The starting design was an 85-residue helical minibinder that lay with its first and third helices against a response regulator transcription factor from Dyadobacter alkalitolerans.

Target sequence: MPSIAIIDLQPLSCLGIKAYLQNLLPASQYQTAYAQETVNDLVLGPELDLVILGLNRENEATTTFLTDKVLTAGQQLPVIVMYEFFDLALLKQLGKQAATGFIAKENAFIELAKCVQTVLSGNIFICEKTSQHVINAFASPATQNRRSFNKKAAPIA

Starting design: STAAERAQDEEVYELLQSFIGKALQFLRDLKPDPDDPENERALREFRAEYAESFREFRRKLGAGSPAAQKLSDALRIVRAYLDAQ

Predicted starting complex, target first:
């Protein structure tokens, strides 16, 4: 019977995720944290089987605080990130967990059930929009430029 | 579509998910310093993973599903990156 923590500083998003999952997994235990003071006091104990982290328009300090709380709980704790804005560096950092899921919030009602099942089975879940972002990173000028500075610069005529 | 066609489409979707996971892991393994020797190992390993994924995709050639189109596009984009390295 999974024990699931849901962290999302938008209260309606946090409670909506809980309601969705209670319908899918009615026997599970749920903890919610949607207020800053609740998140500040939240302890992600070893009894947890999953953390769902909802990210919205938080500033960098708040995002770092939230991700550090999850990472401090240990790499064996599976994490699903439900994001409003894609952040490749964040996804790479949270990918250190034994199992991870990445869902754009706009598609959550379509993909969350499969994502939860996949991550609780010990596997990675990458939603359609996240897949597009990962592949597009290979075409980005910053990624292409990692090696291109070693090519000979054209002489100035 | 038949049950066999749906099963084949699901296999292609799972190959796409596996390849995207490998691509994300490669991006995670890259070190910020472009001259870090770990980058040569990460690139060599990912080239091998790319080749296996491409070979598996070719064995499933003939599936006209949306997943097959997405995997073909992903393989093309990543190949262009690898060829530039």

Helix 1 ran across the target's Ile126, Val134 and Ile135 toward Leu88 and Lys92, helix 3 met Glu128 and Ile135, and side chains from all three helices gathered around Phe138. Throughout, residues numbered above 85 are the target's and the rest are the binder's. Every structure and outcome here reflects a computed view of the interface rather than a laboratory measurement. Each variant was compared with its parent, the best design up to that point.

Pro34Lys/Gln85Leu was predicted to lower binding sharply. Pro34 had rested on the target's Phe149, while Gln85 only grazed Arg147. The variant could not be placed reliably, perhaps because its loop had lost proline's rigidity.

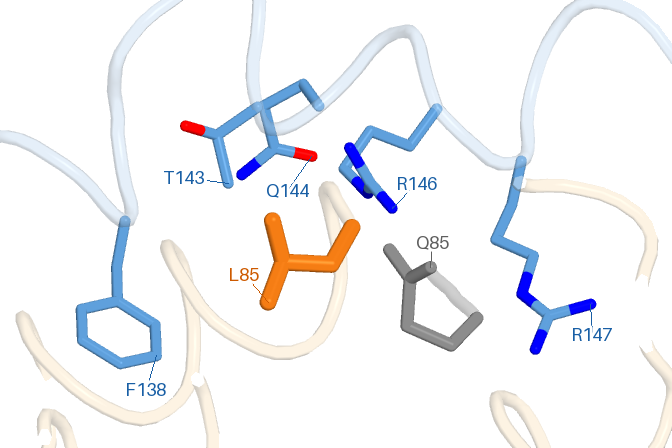
Gln85Leu overlaid on the parent's pose near target Thr143, Arg146 and Arg147, with the old side chain gray, the new one orange and target residues blue. In every panel, a dashed line is a polar contact in that particular model; the text follows the consensus of the predictions, so the two can differ.

Leu30Phe/Val78Asn gave a modelled interface far worse than the parent's, with no dependable pose. Leu30 had only brushed Arg146, but Val78 had packed against Phe138, where a polar amide would plausibly be a poor substitute.

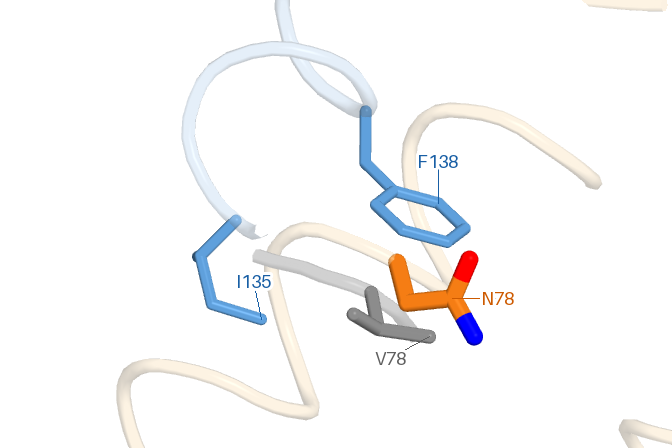
Val78Asn overlaid on the parent's pose, beside target Ile135 and Phe138.

For this binder, Leu30Arg/Ala84Val was expected to hinder binding severely. Arg30 grazed Asn145 and Val84 found a contact with Arg146, but the binder shifted. Leu27 lost Leu88 and its backbone hydrogen bond to Lys92, and Arg28 came off Lys92. The peripheral gain apparently could not repay these losses.

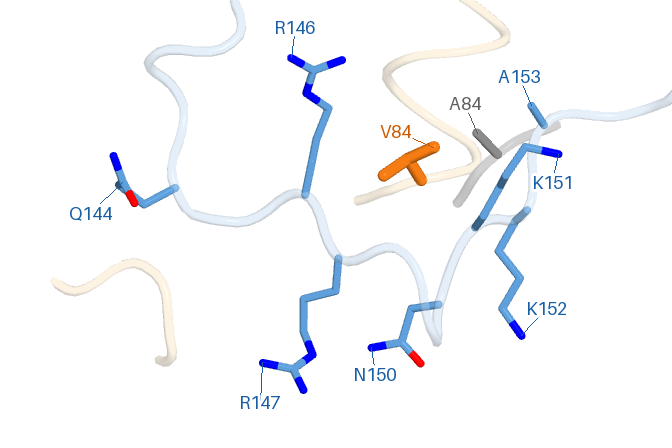
Ala84Val near target Gln144, Arg146 and Arg147.

Phe19Asn/Arg28Lys greatly reduced predicted binding and left the pose uncertain. Arg28 had lain along Lys92, Gly95 and Lys96, and lysine preserved its charge. Phe19 hardly reached Ile135 but may have supported the binder's own fold. The contacts did not settle which mattered.

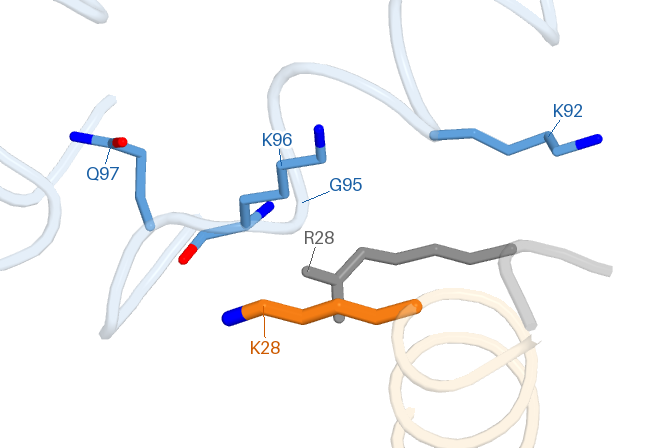
Arg28Lys overlaid on the parent's pose, near target Lys92, Gly95 and Lys96.

Ile20Val/Lys70Asn left the modelled binder about as sticky as before. The smaller Val20 still reached Ile126, Ser131, Val134 and Ile135. Asn70 replaced a salt bridge to Glu128 with a hydrogen bond, and Glu10 gained a salt bridge to Lys114. Similar contacts seemed to suffice, and the parent was retained.

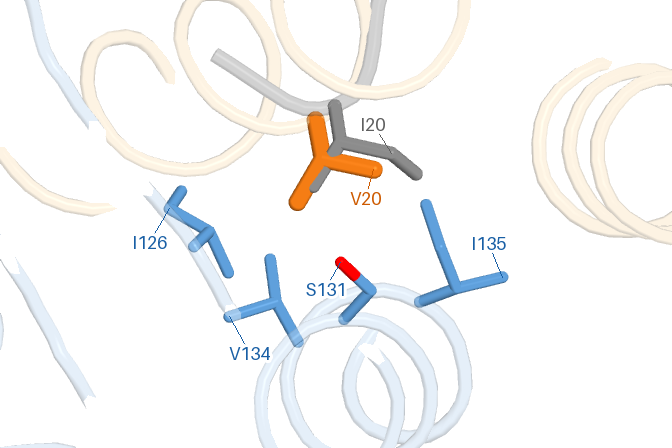
Ile20Val among target Ile126, Ser131, Val134 and Ile135.

Gly21Ala/Leu30Met was predicted to be on par with the parent, which again stayed. Ala21 brushed Ile124 as well as Ile126, and Met30 grazed Arg147 instead of Arg146. Such glancing contacts probably contributed little.

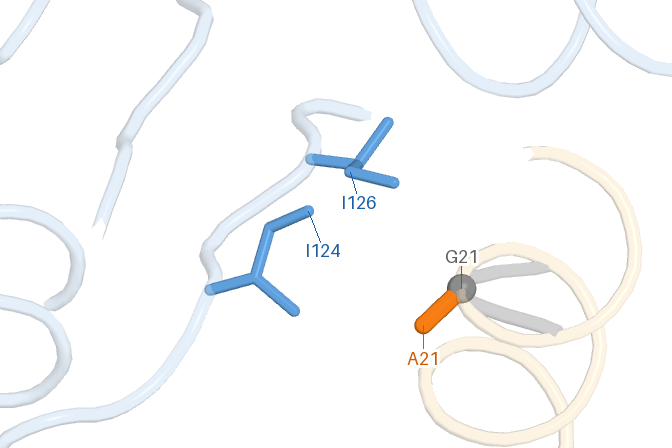
Gly21Ala beside target Ile124 and Ile126.

Here Gln17Phe/Leu27Phe lowered computed binding steeply, and no convincing pose emerged. Phenylalanine could not make Gln17's side-chain hydrogen bond to the Ile126 backbone. A second ring may also have crowded the space Leu27 had filled among Leu88, Lys92 and Phe138.

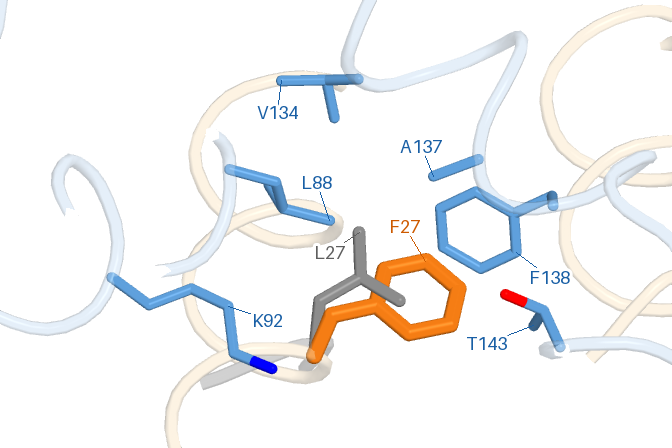
Leu27Phe overlaid on the parent's pose, among target Leu88, Lys92, Val134 and Phe138.

With Ala23Glu/Ala84Leu, the predicted interface was much poorer than the parent's and its placement unreliable. Ala84 had no consistent target contact, whereas Ala23 had sat against Phe138. A larger, charged side chain would be hard to bury against that ring.

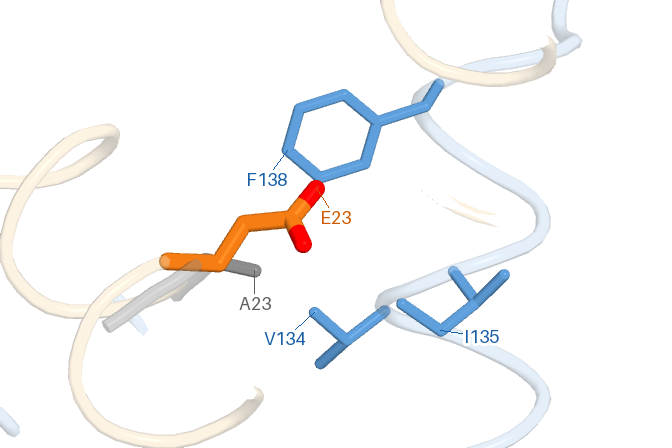
Ala23Glu overlaid on the parent's pose, near target Val134, Ile135 and Phe138.

Leu27Tyr/Ala74Gly was expected to hamper binding badly, and its pose was not trustworthy. Tyrosine brought bulk and a hydroxyl to Leu27's largely nonpolar site. Glycine removed the methyl group that had touched Ile135 and may have loosened helix 3. Either could have been responsible.

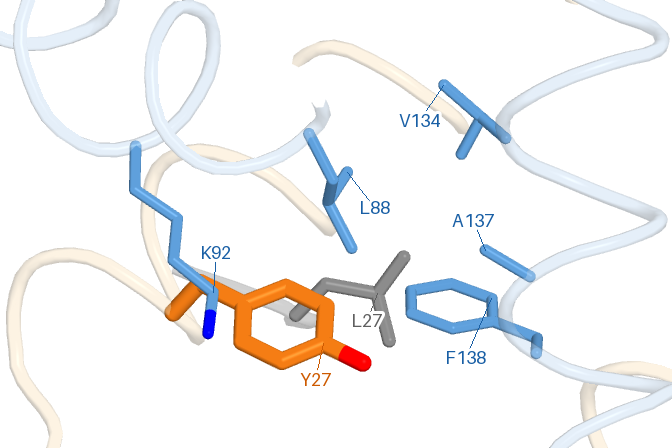
Leu27Tyr with target Leu88, Lys92, Val134, Ala137 and Phe138.

In this binder, Phe19Trp/Tyr81Asn cut predicted binding heavily and gave no settled pose. Tyr81 had covered Phe138 and Thr143, a surface that a short amide could hardly match. The larger ring at position 19, originally just within reach of Ile135, may have added strain.

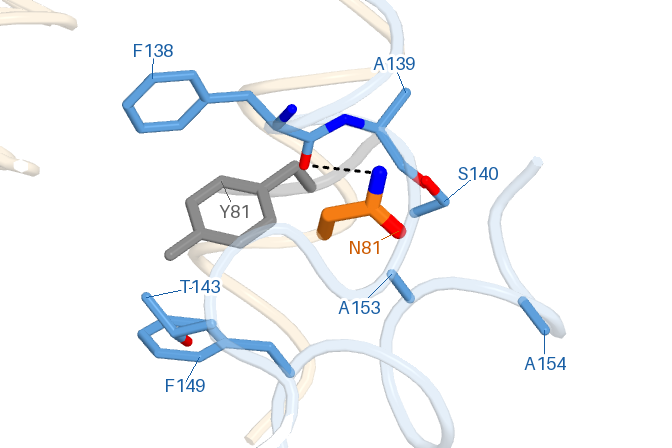
Tyr81Asn near target Phe138, Ala139 and Thr143.

Phe26His/Val78Ile made the binder neither more nor less sticky in the prediction, so the parent stood. His26 kept a flat ring against Phe138, while Ile78 held Phe138 and also reached Ile135. Preserving each side chain's general shape seemed enough here.

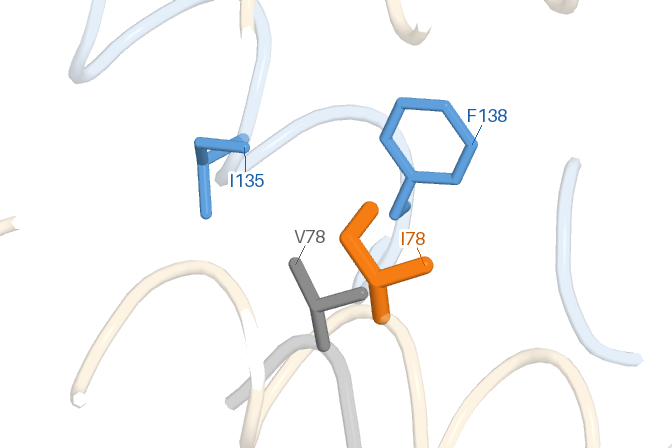
Val78Ile beside target Ile135 and Phe138.

Lys31Met/Pro34Leu was predicted to be a far poorer binder, with no reliable placement. Lys31 had merely skimmed Arg146, and Pro34 had lain on Phe149. Both charged and hydrophobic replacements of Pro34 had now accompanied large losses, suggesting a role in shaping the loop, though neither was tested alone.

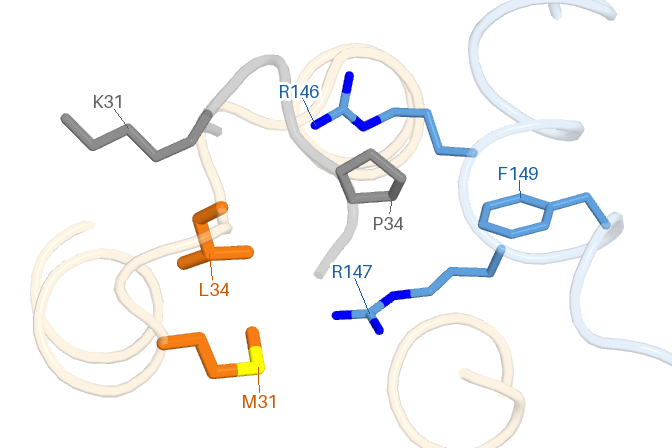
Lys31Met/Pro34Leu overlaid on the parent's pose, near target Arg146, Arg147 and Phe149.

Here Phe26Asn/Leu43Ile sharply lowered expected binding and left the pose unresolved. Unlike histidine, asparagine offered Phe138 no ring. Leu43 had no lasting target contact, so any effect there was probably on the binder's own packing.

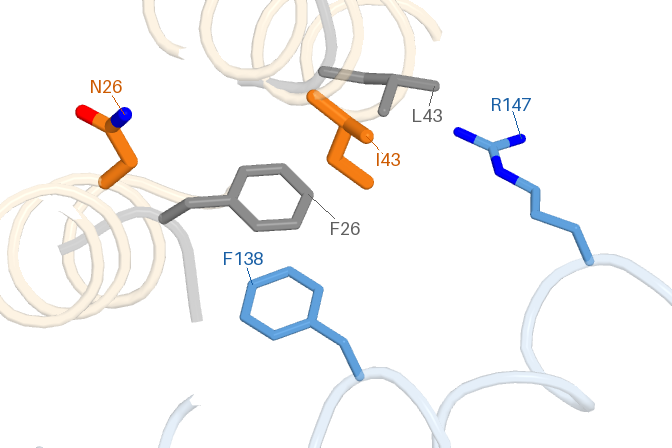
Phe26Asn/Leu43Ile overlaid on the parent's pose, with target Phe138 and Arg147.

The interface computed for Arg28Asp/Ile77Phe was far worse than the parent's. Asp28 kept Lys96 but lost Lys92 and Gly95, and neighboring Leu27 lost Leu88. Phe77 added Ala139 to its Ile135 contact, and Glu10 paired with Lys114. Despite the nearby target lysines, a short acid apparently served poorly, although the bulkier Phe77 could share the blame.

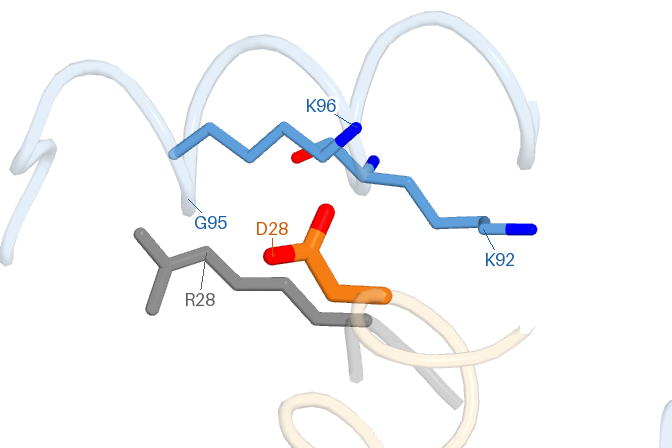
Arg28Asp near target Lys92, Gly95 and Lys96.

For this binder, Ala23Phe/Phe46Met was predicted to hinder binding greatly, and no credible pose was found. Both original residues had touched Phe138. Adding a ring at one position and removing one at the other plausibly spoiled the fit around it.

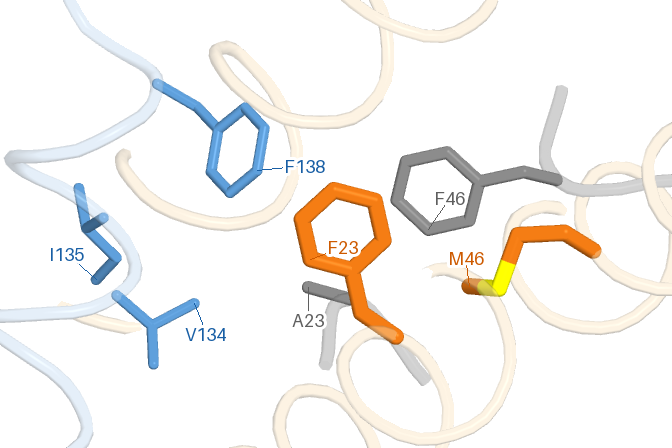
Ala23Phe/Phe46Met with target Val134, Ile135 and Phe138.

Arg28Met/Glu38Ala boosted predicted binding and became the new parent. Met28 kept Lys92 and Gly95 and traded Lys96 for Leu91. Leu27 gained Val134, Ile77 gained Phe138, and the backbone hydrogen bond to Lys92 passed from Leu27 to Leu30, while Lys70 lost its packing against Glu128. A long, uncharged side chain plausibly reached the target's leucine without bringing positive charge to its lysines. Position 38 made no persistent contact before or after, but an indirect contribution could not be excluded.

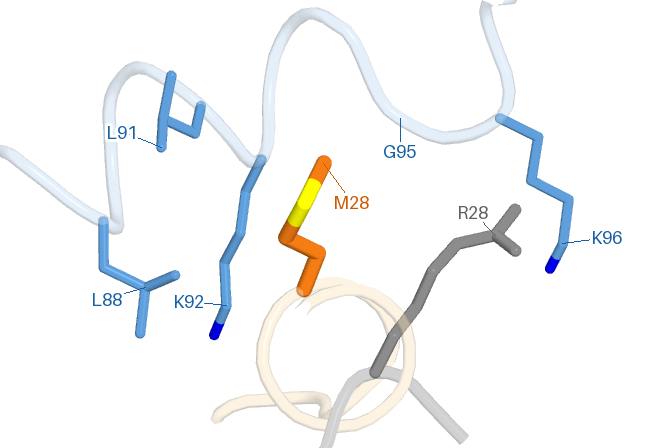
Arg28Met among target Leu88, Leu91, Lys92, Gly95 and Lys96.

Added to that parent, Glu14Arg/Leu61Ser made the modelled binder stickier and was also carried forward. Glu14 had made no regular contact, whereas Arg14 hydrogen-bonded to the Ile124 backbone, close to where Gln17 held Ile126. Arginine's reach and donor groups probably suited this loop. Ser61, like Leu61, had no stable target contact, and Tyr81 let go of Thr143. The new bond was the likeliest explanation, though the two changes were not separated.

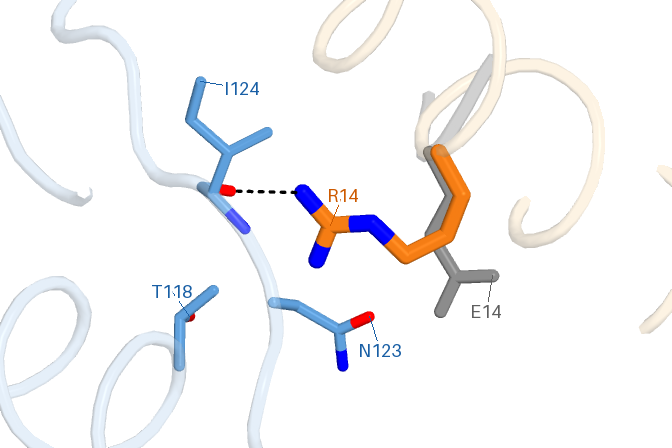
Glu14Arg near target Thr118, Asn123 and Ile124.

Phe26Gln/Leu27Phe was predicted to bind far less well than this newest parent. Gln26 still touched Phe138. Phe27 kept Ala137 and Phe138 and engaged Lys92 through packing and a backbone hydrogen bond, but lost Leu88 and Val134. As the binder shifted, Met28 picked up Gly95 and Tyr81 regained Thr143, while Gln17 stopped packing on Ile126. Every variant with a ring at position 27 had fared badly, suggesting a leucine-sized site, though each carried a second change.

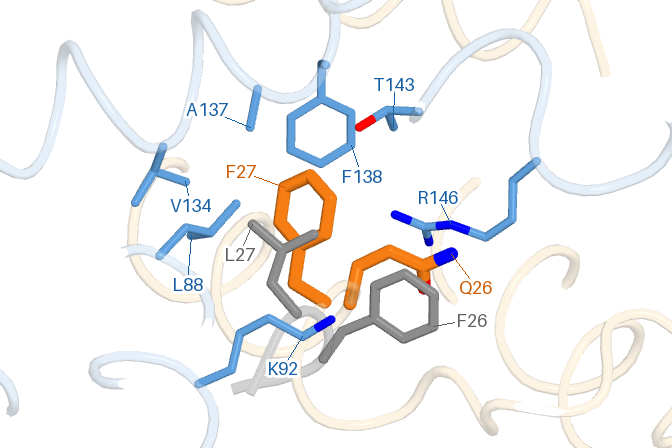
Phe26Gln/Leu27Phe near target Leu88, Lys92, Val134, Ala137 and Phe138.

The best design overall therefore carried Glu14Arg/Arg28Met/Glu38Ala/Leu61Ser. It was predicted to bind far better than the start, with a confidently modelled interface.

Final design: STAAERAQDEEVYRLLQSFIGKALQFLMDLKPDPDDPANERALREFRAEYAESFREFRRKSGAGSPAAQKLSDALRIVRAYLDAQ

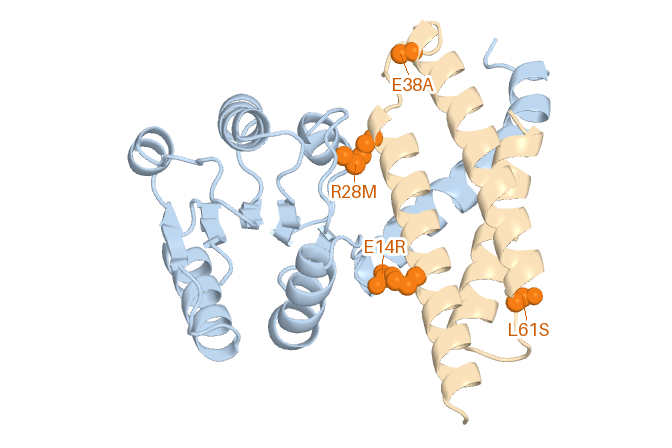
The whole final complex, with the target pale blue, the binder pale orange and side chains that differ from the start shown as orange spheres.

The predictions favored a close nonpolar fit around the target's Phe138, supplied by a small Ala23, rings at 26, 46 and 81, and aliphatic side chains at 27, 77 and 78. Ile20 and Ala74 covered Ile135, and Leu24 met Phe102 and Val134. At one edge, the models preferred a long, neutral Met28 against Leu91, Lys92 and Leu94. At the other, they favored hydrogen bonds from Arg14 and Gln17 to the backbone of Ile124 and Ile126, with a polar residue at 70 facing Glu128. Val20, His26, Asn70 and Ile78 appeared tolerable.

Because the changes came in pairs, the warnings remained inferences. The predictions disfavored rings at 27, larger residues at 23, amides at 26, 78 or 81, and lysine or aspartate at 28. They also argued against replacing Phe19 or Pro34, or enlarging Ala84.